Redesigning an antibody Fv against a bacterial MoaD/ThiS family protein

The target, a MoaD/ThiS family protein: MGVRFQPVGLLKSYCRDLMDPDGSIPLAGREGDTLEVVCRDLGLPVKMISLFLVNGLPQNRTYCLRAGDLVKCVALIGGG

The starting Fv, with heavy and light chains each numbered sequentially: VH: EVQLVQSGAEVKKPGASVKVSCKASGYTFTNTRIHWVRQAPGQGLEWMGRIVPRNGNTNYAQKFQGRVTMTRDTSISTAYMELSRLRSDDTAVYYCARAIIEYWGQGTLVTVSS VL: QSVLTQPPSVSEAPRQRVTISCSGSSSNTEFLSVHWYQQLPGKAPKLLIYYDDDRPAGVSDRFSGSKSGTSASLAISGLQSEDEADYYCAAQDIRLGSYVFGGGTKLTVL

The predicted pose of the binder on its target:
Amino acid sequence: MGVRFQPVGLLKSYCRDLMDPDGSIPLAGREGDTLEVVCRDLGLPVKMISLFLVNGLPQNRTYCLRAGDLVKCVALIGGG
Amino acid sequence: EVQLVQSGAEVKKPGASVKVSCKASGYTFTNTRIHWVRQAPGQGLEWMGRIVPRNGNTNYAQKFQGRVTMTRDTSISTAYMELSRLRSDDTAVYYCARAIIEYWGQGTLVTVSS
Amino acid sequence: QSVLTQPPSVSEAPRQRVTISCSGSSSNTEFLSVHWYQQLPGKAPKLLIYYDDDRPAGVSDRFSGSKSGTSASLAISGLQSEDEADYYCAAQDIRLGSYVFGGGTKLTVL
């Protein structure tokens, strides 16, 4: 299986055209790419993302994706 | 390496339609967006719209709404842009570009003259 | 509909710094992103700066972007003859998923 990205909250507006009905974006062939490279290709501004969860665990934006990864990304919410 | 290879130049009469193709290679075609941008001779860049190859969703610039149709064939990793009811001010180089418009095709000159 | 205004041309001497402005008729907000492109004669445009101030891999650090209020700027330091090109800003409307390009700025290195 490939990778799935799930932008949540405010980040959804950046990718709504790419999403399946469950709010996730299926991606093929991204194993070995970093979270930040994939976010750039999806049109997600990495500097607005406060948290990446890969399979429920926090990861840095330099994390290299593996087959089957489910990525959730959450934006900064409100004041700083 | 990422490549976007477009169909060749075309000469059209006013009132006709043109369909430009854009074949993608070097990446998974269905992962990203494809944009279409044109440039009239000696003029600036003009965004026409985009398509999402995975699901066919489109978004067109208001100026072209009703005249432009963007489609794709995922089996051959190819996007298409069709512009109808051509007029002389549609003479331009038409580009496809992927993702956040960072990789561009070589451009396709469409000349509309009577 | 948005209009992005750029000066039609700028010029500066080699090794100096030049700034190219991009002003919108609507506010640049958290829902808009500004990108910058270089177009060499006879070539397709190339991305220089995306999301206001980020630089893609392979783009020289002589190029930098900034955004403040309703305007954005591209700065080019250490000017070289190879920098002579047309430069375009583009604004991304994140809500609508649309783009608009500025009119372009011709840079001459004297």

Every structure and outcome here reflects a computational prediction of the interface, and none was measured in the lab.

Round 1. With heavy Thr32Val + Arg50Lys + Asn55Tyr and light Glu30Ile, the binder was predicted to perform like the starting design, which remained the incumbent. Heavy Lys50 kept the salt bridge to target Asp17, while heavy Tyr55 traded a hydrogen bond to that residue's backbone for one to target Asp20. Heavy Val32 only grazed target Asp41, and light position 30 stayed out of contact.

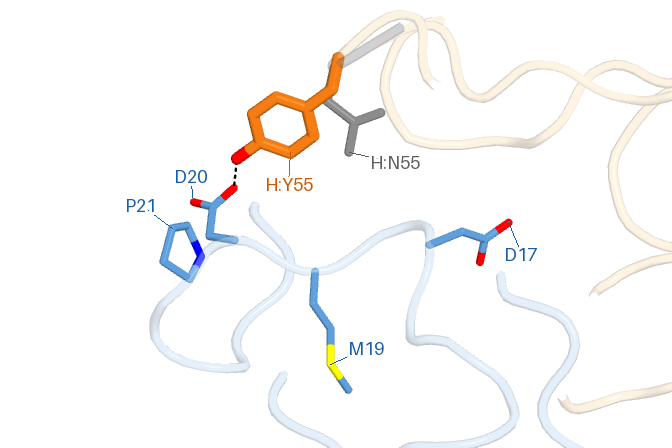
Heavy Asn55Tyr near target Asp17 and Asp20, with the old side chain gray, the new one orange and target residues blue. Throughout, dashed lines are the polar contacts of just the one model drawn; the discussion ignores those that don't recur across predictions.

Round 2. For heavy Thr32Val + Arg54Tyr + Glu102Asp and light Gln92His, the computed verdict was beneficial, and this variant became the incumbent. Heavy Val32 now packed against target Asp41. Heavy Asp102, in CDR-H3, gained a salt bridge to target Arg40, though it still sat near the like-charged Asp41. Heavy Tyr54 kept contact with target Pro26, a natural partner for an aromatic ring, but gave up arginine's bonds to target Asp20 and the Leu18 backbone. Light His92 made no steady contact. No single swap could be credited.

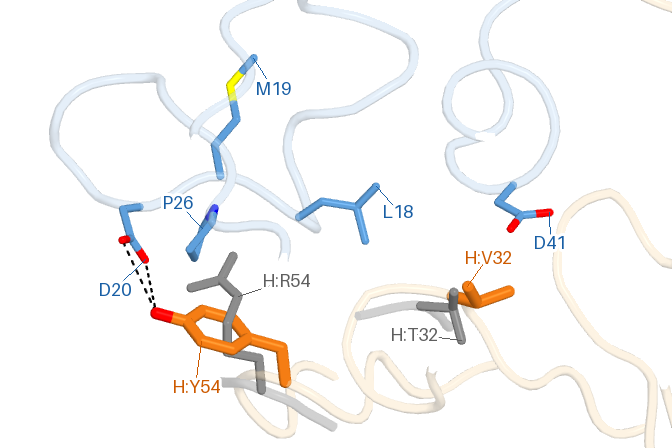
Heavy Arg54Tyr and Thr32Val, with target Leu18, Asp20, Pro26 and Asp41.

Round 3. Modeled next was heavy Tyr54Arg + Ala99Tyr + Ile100Asp with light Ile94Tyr, which appeared to impair binding severely. Heavy Arg54 recovered its old bonds, and light Tyr94 still lay against target Tyr14. The trouble may have been in CDR-H3: heavy Tyr99 lost alanine's close fit against target Asp41, heavy Asp100 added charge near that acidic spot, and heavy Asp102 lost its bridge to target Arg40.

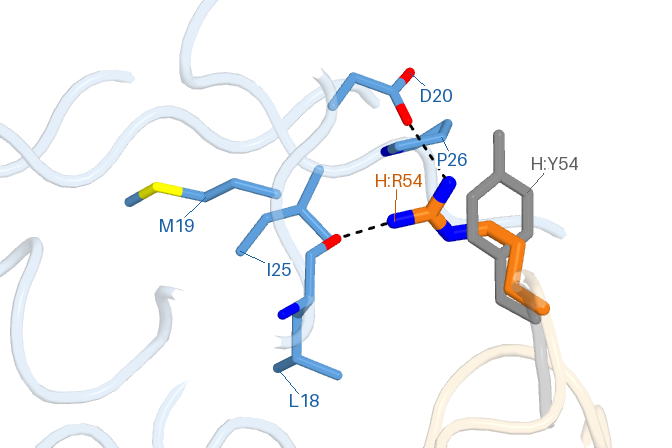
Heavy Tyr54Arg beside target Leu18, Asp20 and Pro26.

Round 4. Predicted binding by heavy Arg33Ala + Tyr54Leu + Ile100Leu with light Tyr51Asp trailed the incumbent's by a wide margin, and no reliable pose emerged. Heavy Arg33, in CDR-H1, had bridged to target Asp17, touched Leu18 and hydrogen-bonded to the backbones of Tyr14 and Leu42. Alanine could do little of that, making it a plausible culprit. However, the tyrosines against target Pro26 and Leu44/Pro45 were removed too.

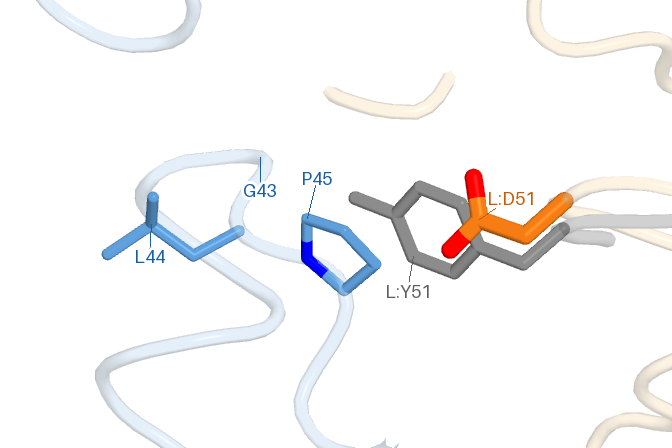
Light Tyr51Asp, laid onto the earlier design's pose, with target Gly43, Leu44 and Pro45.

Round 5. Light Ile94Thr alone was expected to perform like the incumbent and was not kept. The smaller, more polar threonine still rested on target Tyr14, suggesting that this CDR-L3 contact did not need a large hydrophobic group.

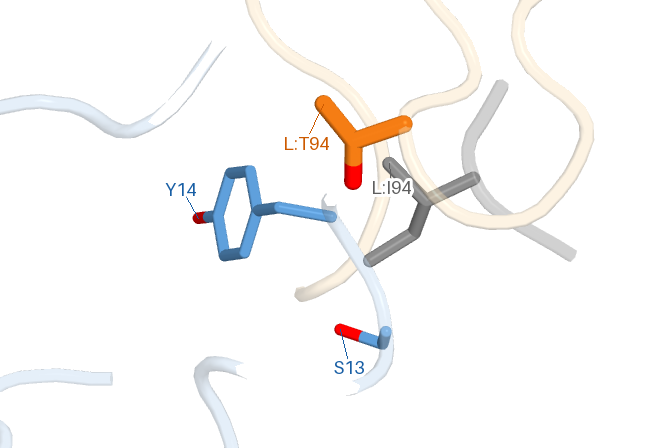
Light Ile94Thr next to target Ser13 and Tyr14.

Round 6. The prediction for heavy Asn31Ile + Val32Ile + Arg33Leu with light Ile94Lys was strongly detrimental, and the complex could not be placed with confidence. Heavy Asn31 had hydrogen-bonded to the target Pro26 backbone and leaned on Leu27. An aliphatic stretch at heavy 31 to 33 probably could not replace the polar bonds of asparagine and arginine. The enlargement at heavy 32 and the new charge by target Tyr14 were not tested separately.

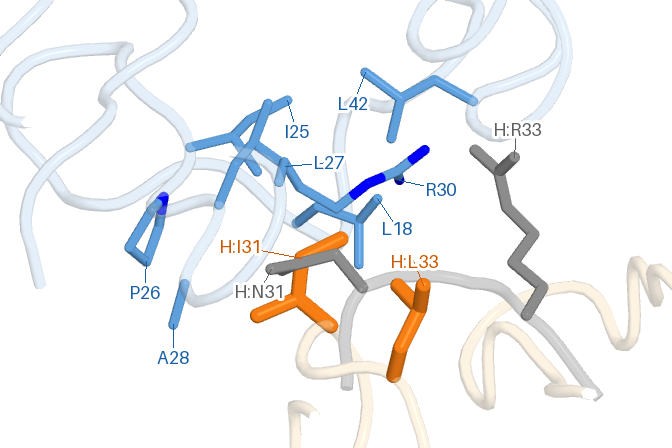
Heavy Asn31Ile and Arg33Leu among target Leu18, Pro26, Leu27 and Leu42.

Round 7. In the model, light Arg95Ser appeared to leave binding unaffected. Neither side chain held a steady contact. Target Arg40 exchanged its salt bridge with heavy Asp102 for a hydrogen bond with light Tyr50, at no evident cost.

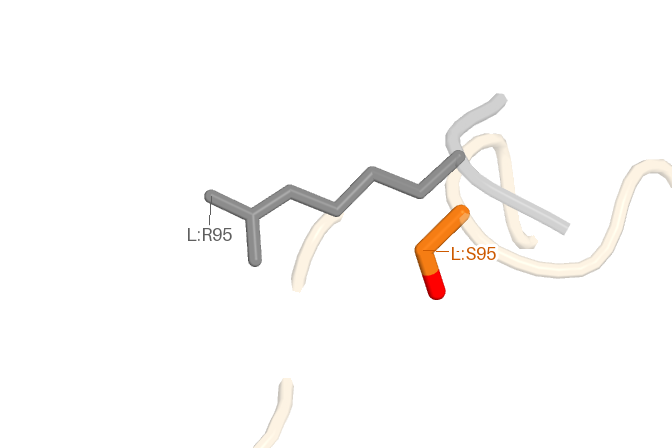
Light Arg95Ser, with no target residue close enough to draw.

Round 8. Computed binding by light Thr29Ser resembled the incumbent's. This CDR-L1 position was off the interface before and after. The bridge from heavy Asp102 to target Arg40 again dropped out, so it seemed dispensable.

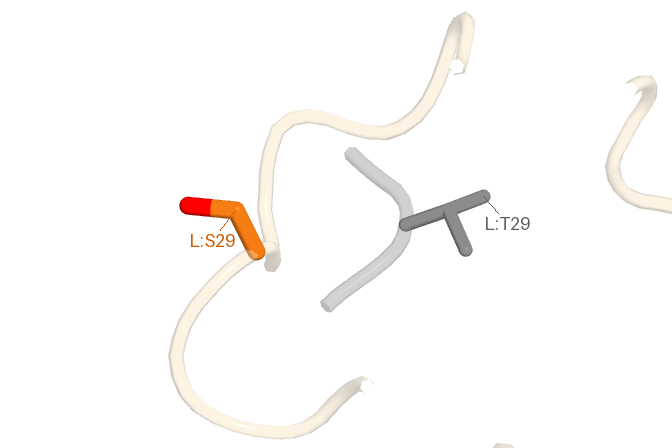
Light Thr29Ser, with the old binder laid onto the new pose and no target residue within drawing range.

Round 9. Carrying heavy Thr28Tyr + Val32Lys + Asn55Lys and light Tyr51Arg, the binder was predicted to underperform the incumbent badly and had no dependable pose. Heavy Thr28, heavy Asn55 and light Tyr51 had hydrogen-bonded to the target backbone at Gly29, Asp17 and Leu44, respectively. Heavy Val32 had fitted against target Asp41, and lysine may have been too long there despite its complementary charge. The blame could not be apportioned.

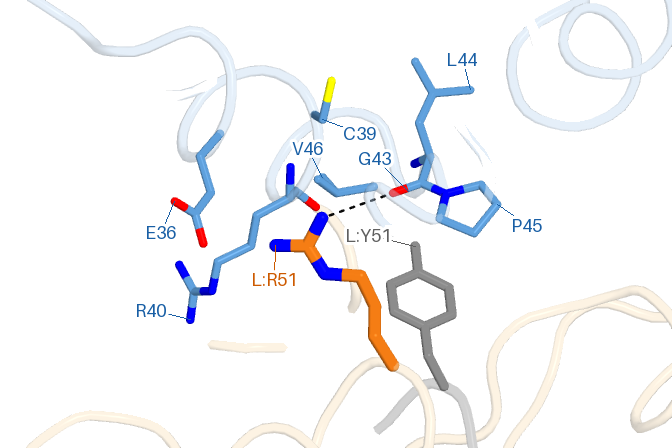
Light Tyr51Arg near target Arg40, Gly43, Leu44 and Pro45.

Round 10. Light Asn28Asp was computed to be inconsequential. Neither residue engaged the target, so the added charge presumably had nothing to act on.

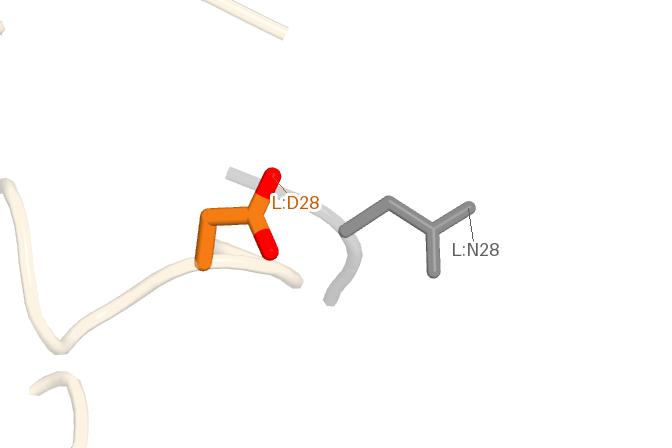
Light Asn28Asp, with the old binder laid onto the new pose and no target residue near enough to show.

Round 11. Heavy Arg50Lys + Ala99Asn + Asp102Ile with light Ser33Arg appeared, as modeled, to impair binding greatly, leaving the pose uncertain. Heavy Lys50 had been tolerated in round 1, so suspicion fell elsewhere. Heavy Asn99 enlarged a small residue lying against target Asp41, and heavy Ile102 could not pair with target Arg40. Light Arg33 replaced a serine that had just brushed target Tyr14, perhaps bringing positive charge too close to target Lys47.

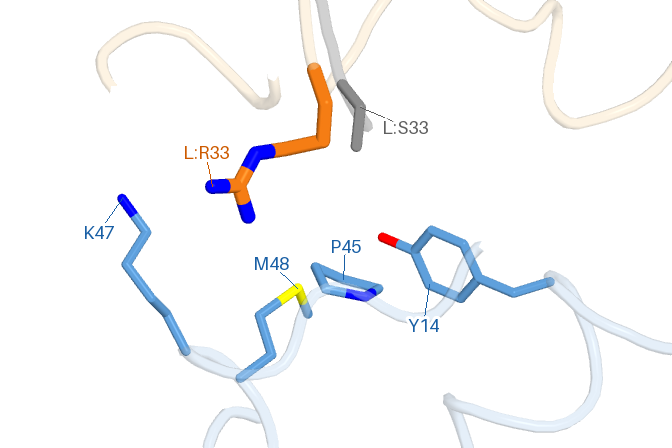
Light Ser33Arg, laid onto the earlier design's pose, with target Tyr14, Pro45, Lys47 and Met48.

Round 12. Predicted binding by light Ile94Gly was comparable to the incumbent's. Glycine lost the contact with target Tyr14, but light Tyr51 and His92 picked it up, which may have compensated. Heavy Asn55 and Asn57 also released the target Asp17 backbone without a net penalty.

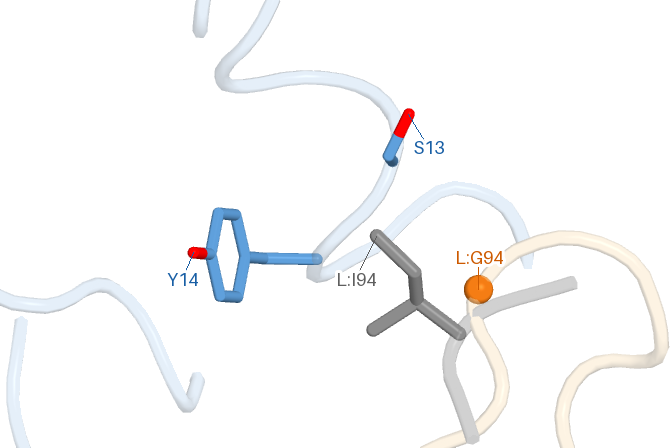
Light Ile94Gly by target Ser13 and Tyr14.

Round 13. With heavy Val32Arg + Arg50Asn + Asn57Arg and light Ser33Ile, the binder was expected to fall far short of the incumbent. The pose shifted, and none of the new side chains held a steady contact. Heavy 50 and 57 lost target Asp17, and heavy 32 lost target Asp41. As in round 9, a long basic residue at heavy 32 was a possible cause.

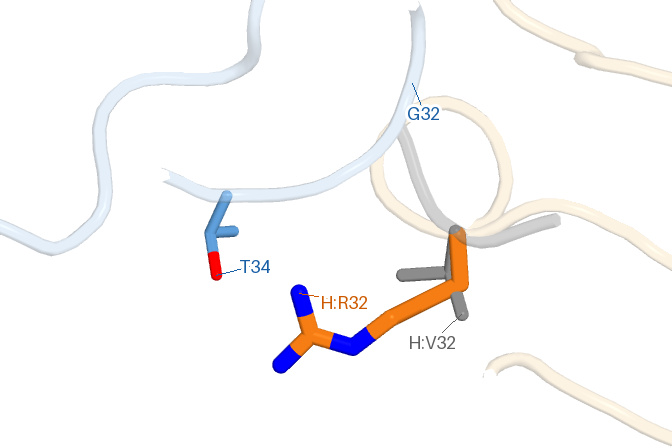
Heavy Val32Arg near target Gly32 and Thr34, with the old binder laid onto the new pose.

Round 14. Heavy Thr30Leu + Gly56Val with light Ile94Thr + Tyr99Trp came out as beneficial in the prediction and became the incumbent. Only light Thr94 touched the target, at Ser13 and Tyr14, and that swap alone had been neutral in round 5. Heavy Arg33 and Asn57 now packed against target Asp17, although Asn57 lost its backbone hydrogen bond. The other swaps may have adjusted the loops indirectly, but the contacts did not explain the gain.

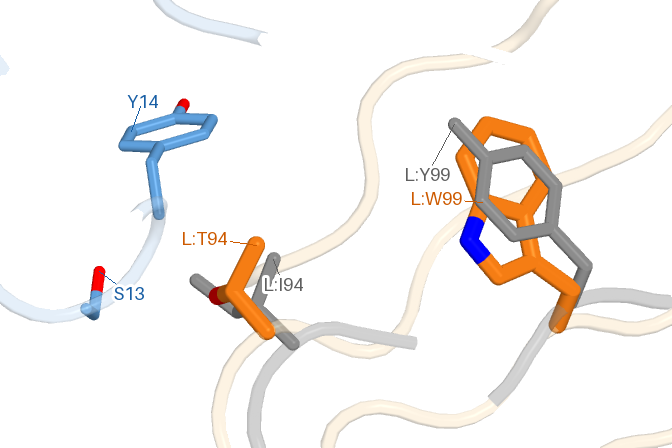
Light Ile94Thr and Tyr99Trp, with target Ser13 and Tyr14.

Round 15. Modeling heavy Arg50Leu with light Tyr50Ala + Tyr51Arg + Asp54Gly suggested essentially unchanged binding, and the incumbent stayed. Salt bridges from heavy 50 to target Asp17 and from light 54 to target Lys47 both vanished, and light Ala50 lost a faint contact with target Arg40. Light Arg51 still lay against target Pro45. These positions seemed more forgiving than their contacts implied, perhaps because heavy Arg33 still served Asp17.

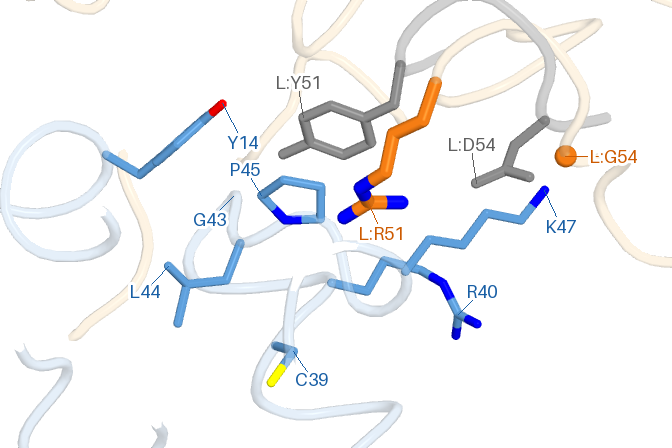
Light Tyr51Arg and Asp54Gly, with target Gly43, Leu44, Pro45 and Lys47.

Round 16. Computed binding by light Asp54Glu matched the incumbent's closely. The longer acid lost the salt bridge and only skimmed target Lys47, further evidence that this CDR-L2 pairing contributed little.

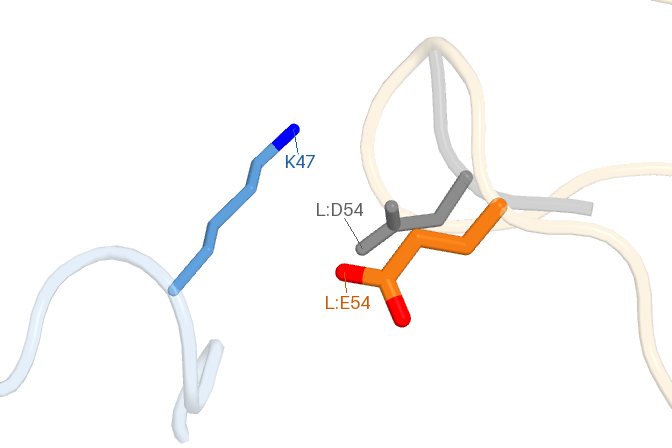
Light Asp54Glu beside target Lys47.

Round 17. Bearing heavy Arg33Ile + Val56Gly and light Phe31Gly + His92Glu, the binder was predicted to do far worse than the incumbent. Heavy Ile33 kept contact with target Leu18 but lost the Asp17 salt bridge and the backbone bonds to Tyr14 and Leu42. Heavy 56 and light 31 remained out of contact, and light 92 still only brushed target Tyr14. Losing the arginine was the likeliest explanation, consistent with rounds 4 and 6.

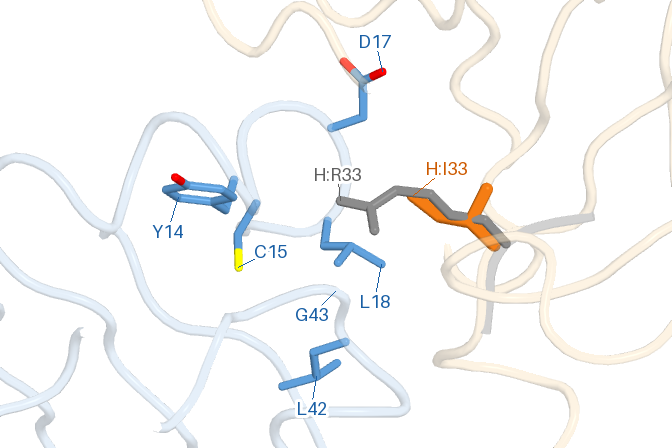
Heavy Arg33Ile among target Tyr14, Asp17, Leu18 and Leu42.

Round 18. For light Ser33Leu the computed verdict was beneficial, and it became the incumbent. Where serine had scarcely reached target Tyr14, leucine packed against target Pro45, and light Tyr50 settled back onto target Arg40. As a lone swap it earned the credit, probably by covering the nonpolar proline ring. Isoleucine there had made no such contact in round 13, though amid other swaps and a shifted pose.

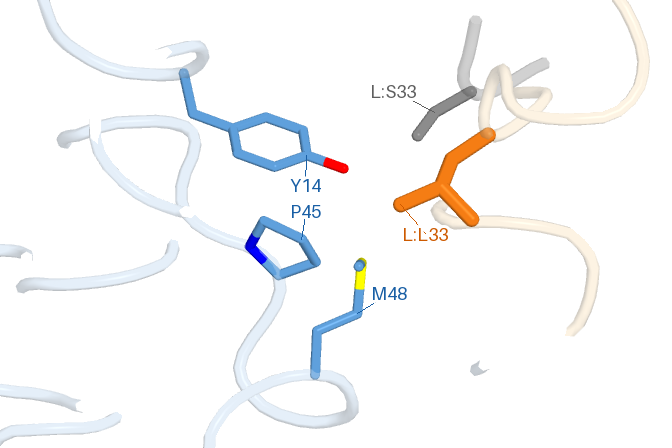
Light Ser33Leu with target Tyr14, Pro45 and Met48.

The round 18 design was the best overall, with a confidently modeled interface and predicted binding far better than at the start. It carried heavy Thr30Leu + Thr32Val + Arg54Tyr + Gly56Val + Glu102Asp and light Ser33Leu + Gln92His + Ile94Thr + Tyr99Trp.

Its sequence: VH: EVQLVQSGAEVKKPGASVKVSCKASGYTFLNVRIHWVRQAPGQGLEWMGRIVPYNVNTNYAQKFQGRVTMTRDTSISTAYMELSRLRSDDTAVYYCARAIIDYWGQGTLVTVSS VL: QSVLTQPPSVSEAPRQRVTISCSGSSSNTEFLLVHWYQQLPGKAPKLLIYYDDDRPAGVSDRFSGSKSGTSASLAISGLQSEDEADYYCAAHDTRLGSWVFGGGTKLTVL

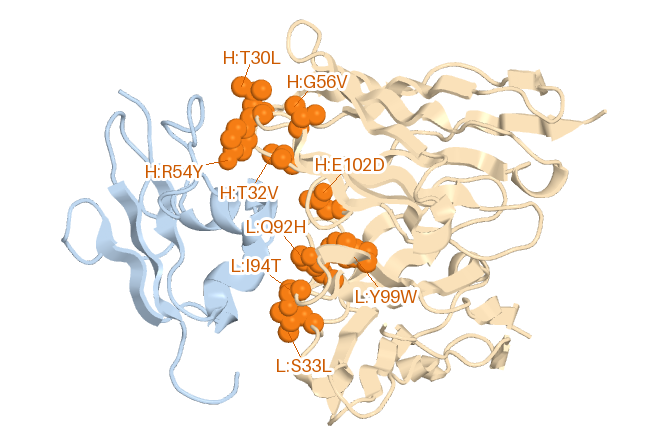
The whole final complex, with the target pale blue, the binder pale orange and side chains that differ from the start as orange spheres.

For this target, the predictions favored arginine at heavy 33, where one side chain paired with target Asp17 and bonded to the Tyr14 and Leu42 backbones. Every variant lacking it fared much worse, although each carried other swaps. Around it, the best model used polar residues at heavy 28, 31 and 55 for hydrogen bonds, and heavy Val52 and Tyr54 to cover target Leu18 and Pro26. Against target Asp41, the predictions favored compact residues, valine at heavy 32 and alanine at heavy 99, with the unvaried heavy Arg98 supplying the countercharge.

On the light chain, they favored nonpolar cover for target Pro45, from Leu33 alongside Tyr51. Light 94, by target Tyr14, accepted isoleucine, threonine or glycine. The salt bridges from heavy 50, heavy 102 and light 54 could each be lost without a net predicted penalty, while that from light Asp53 to target Lys47 went untested. The changes to avoid, inferred from combined swaps, were replacing heavy Arg33, putting long basic residues at heavy 32 or light 33, and enlarging heavy 99.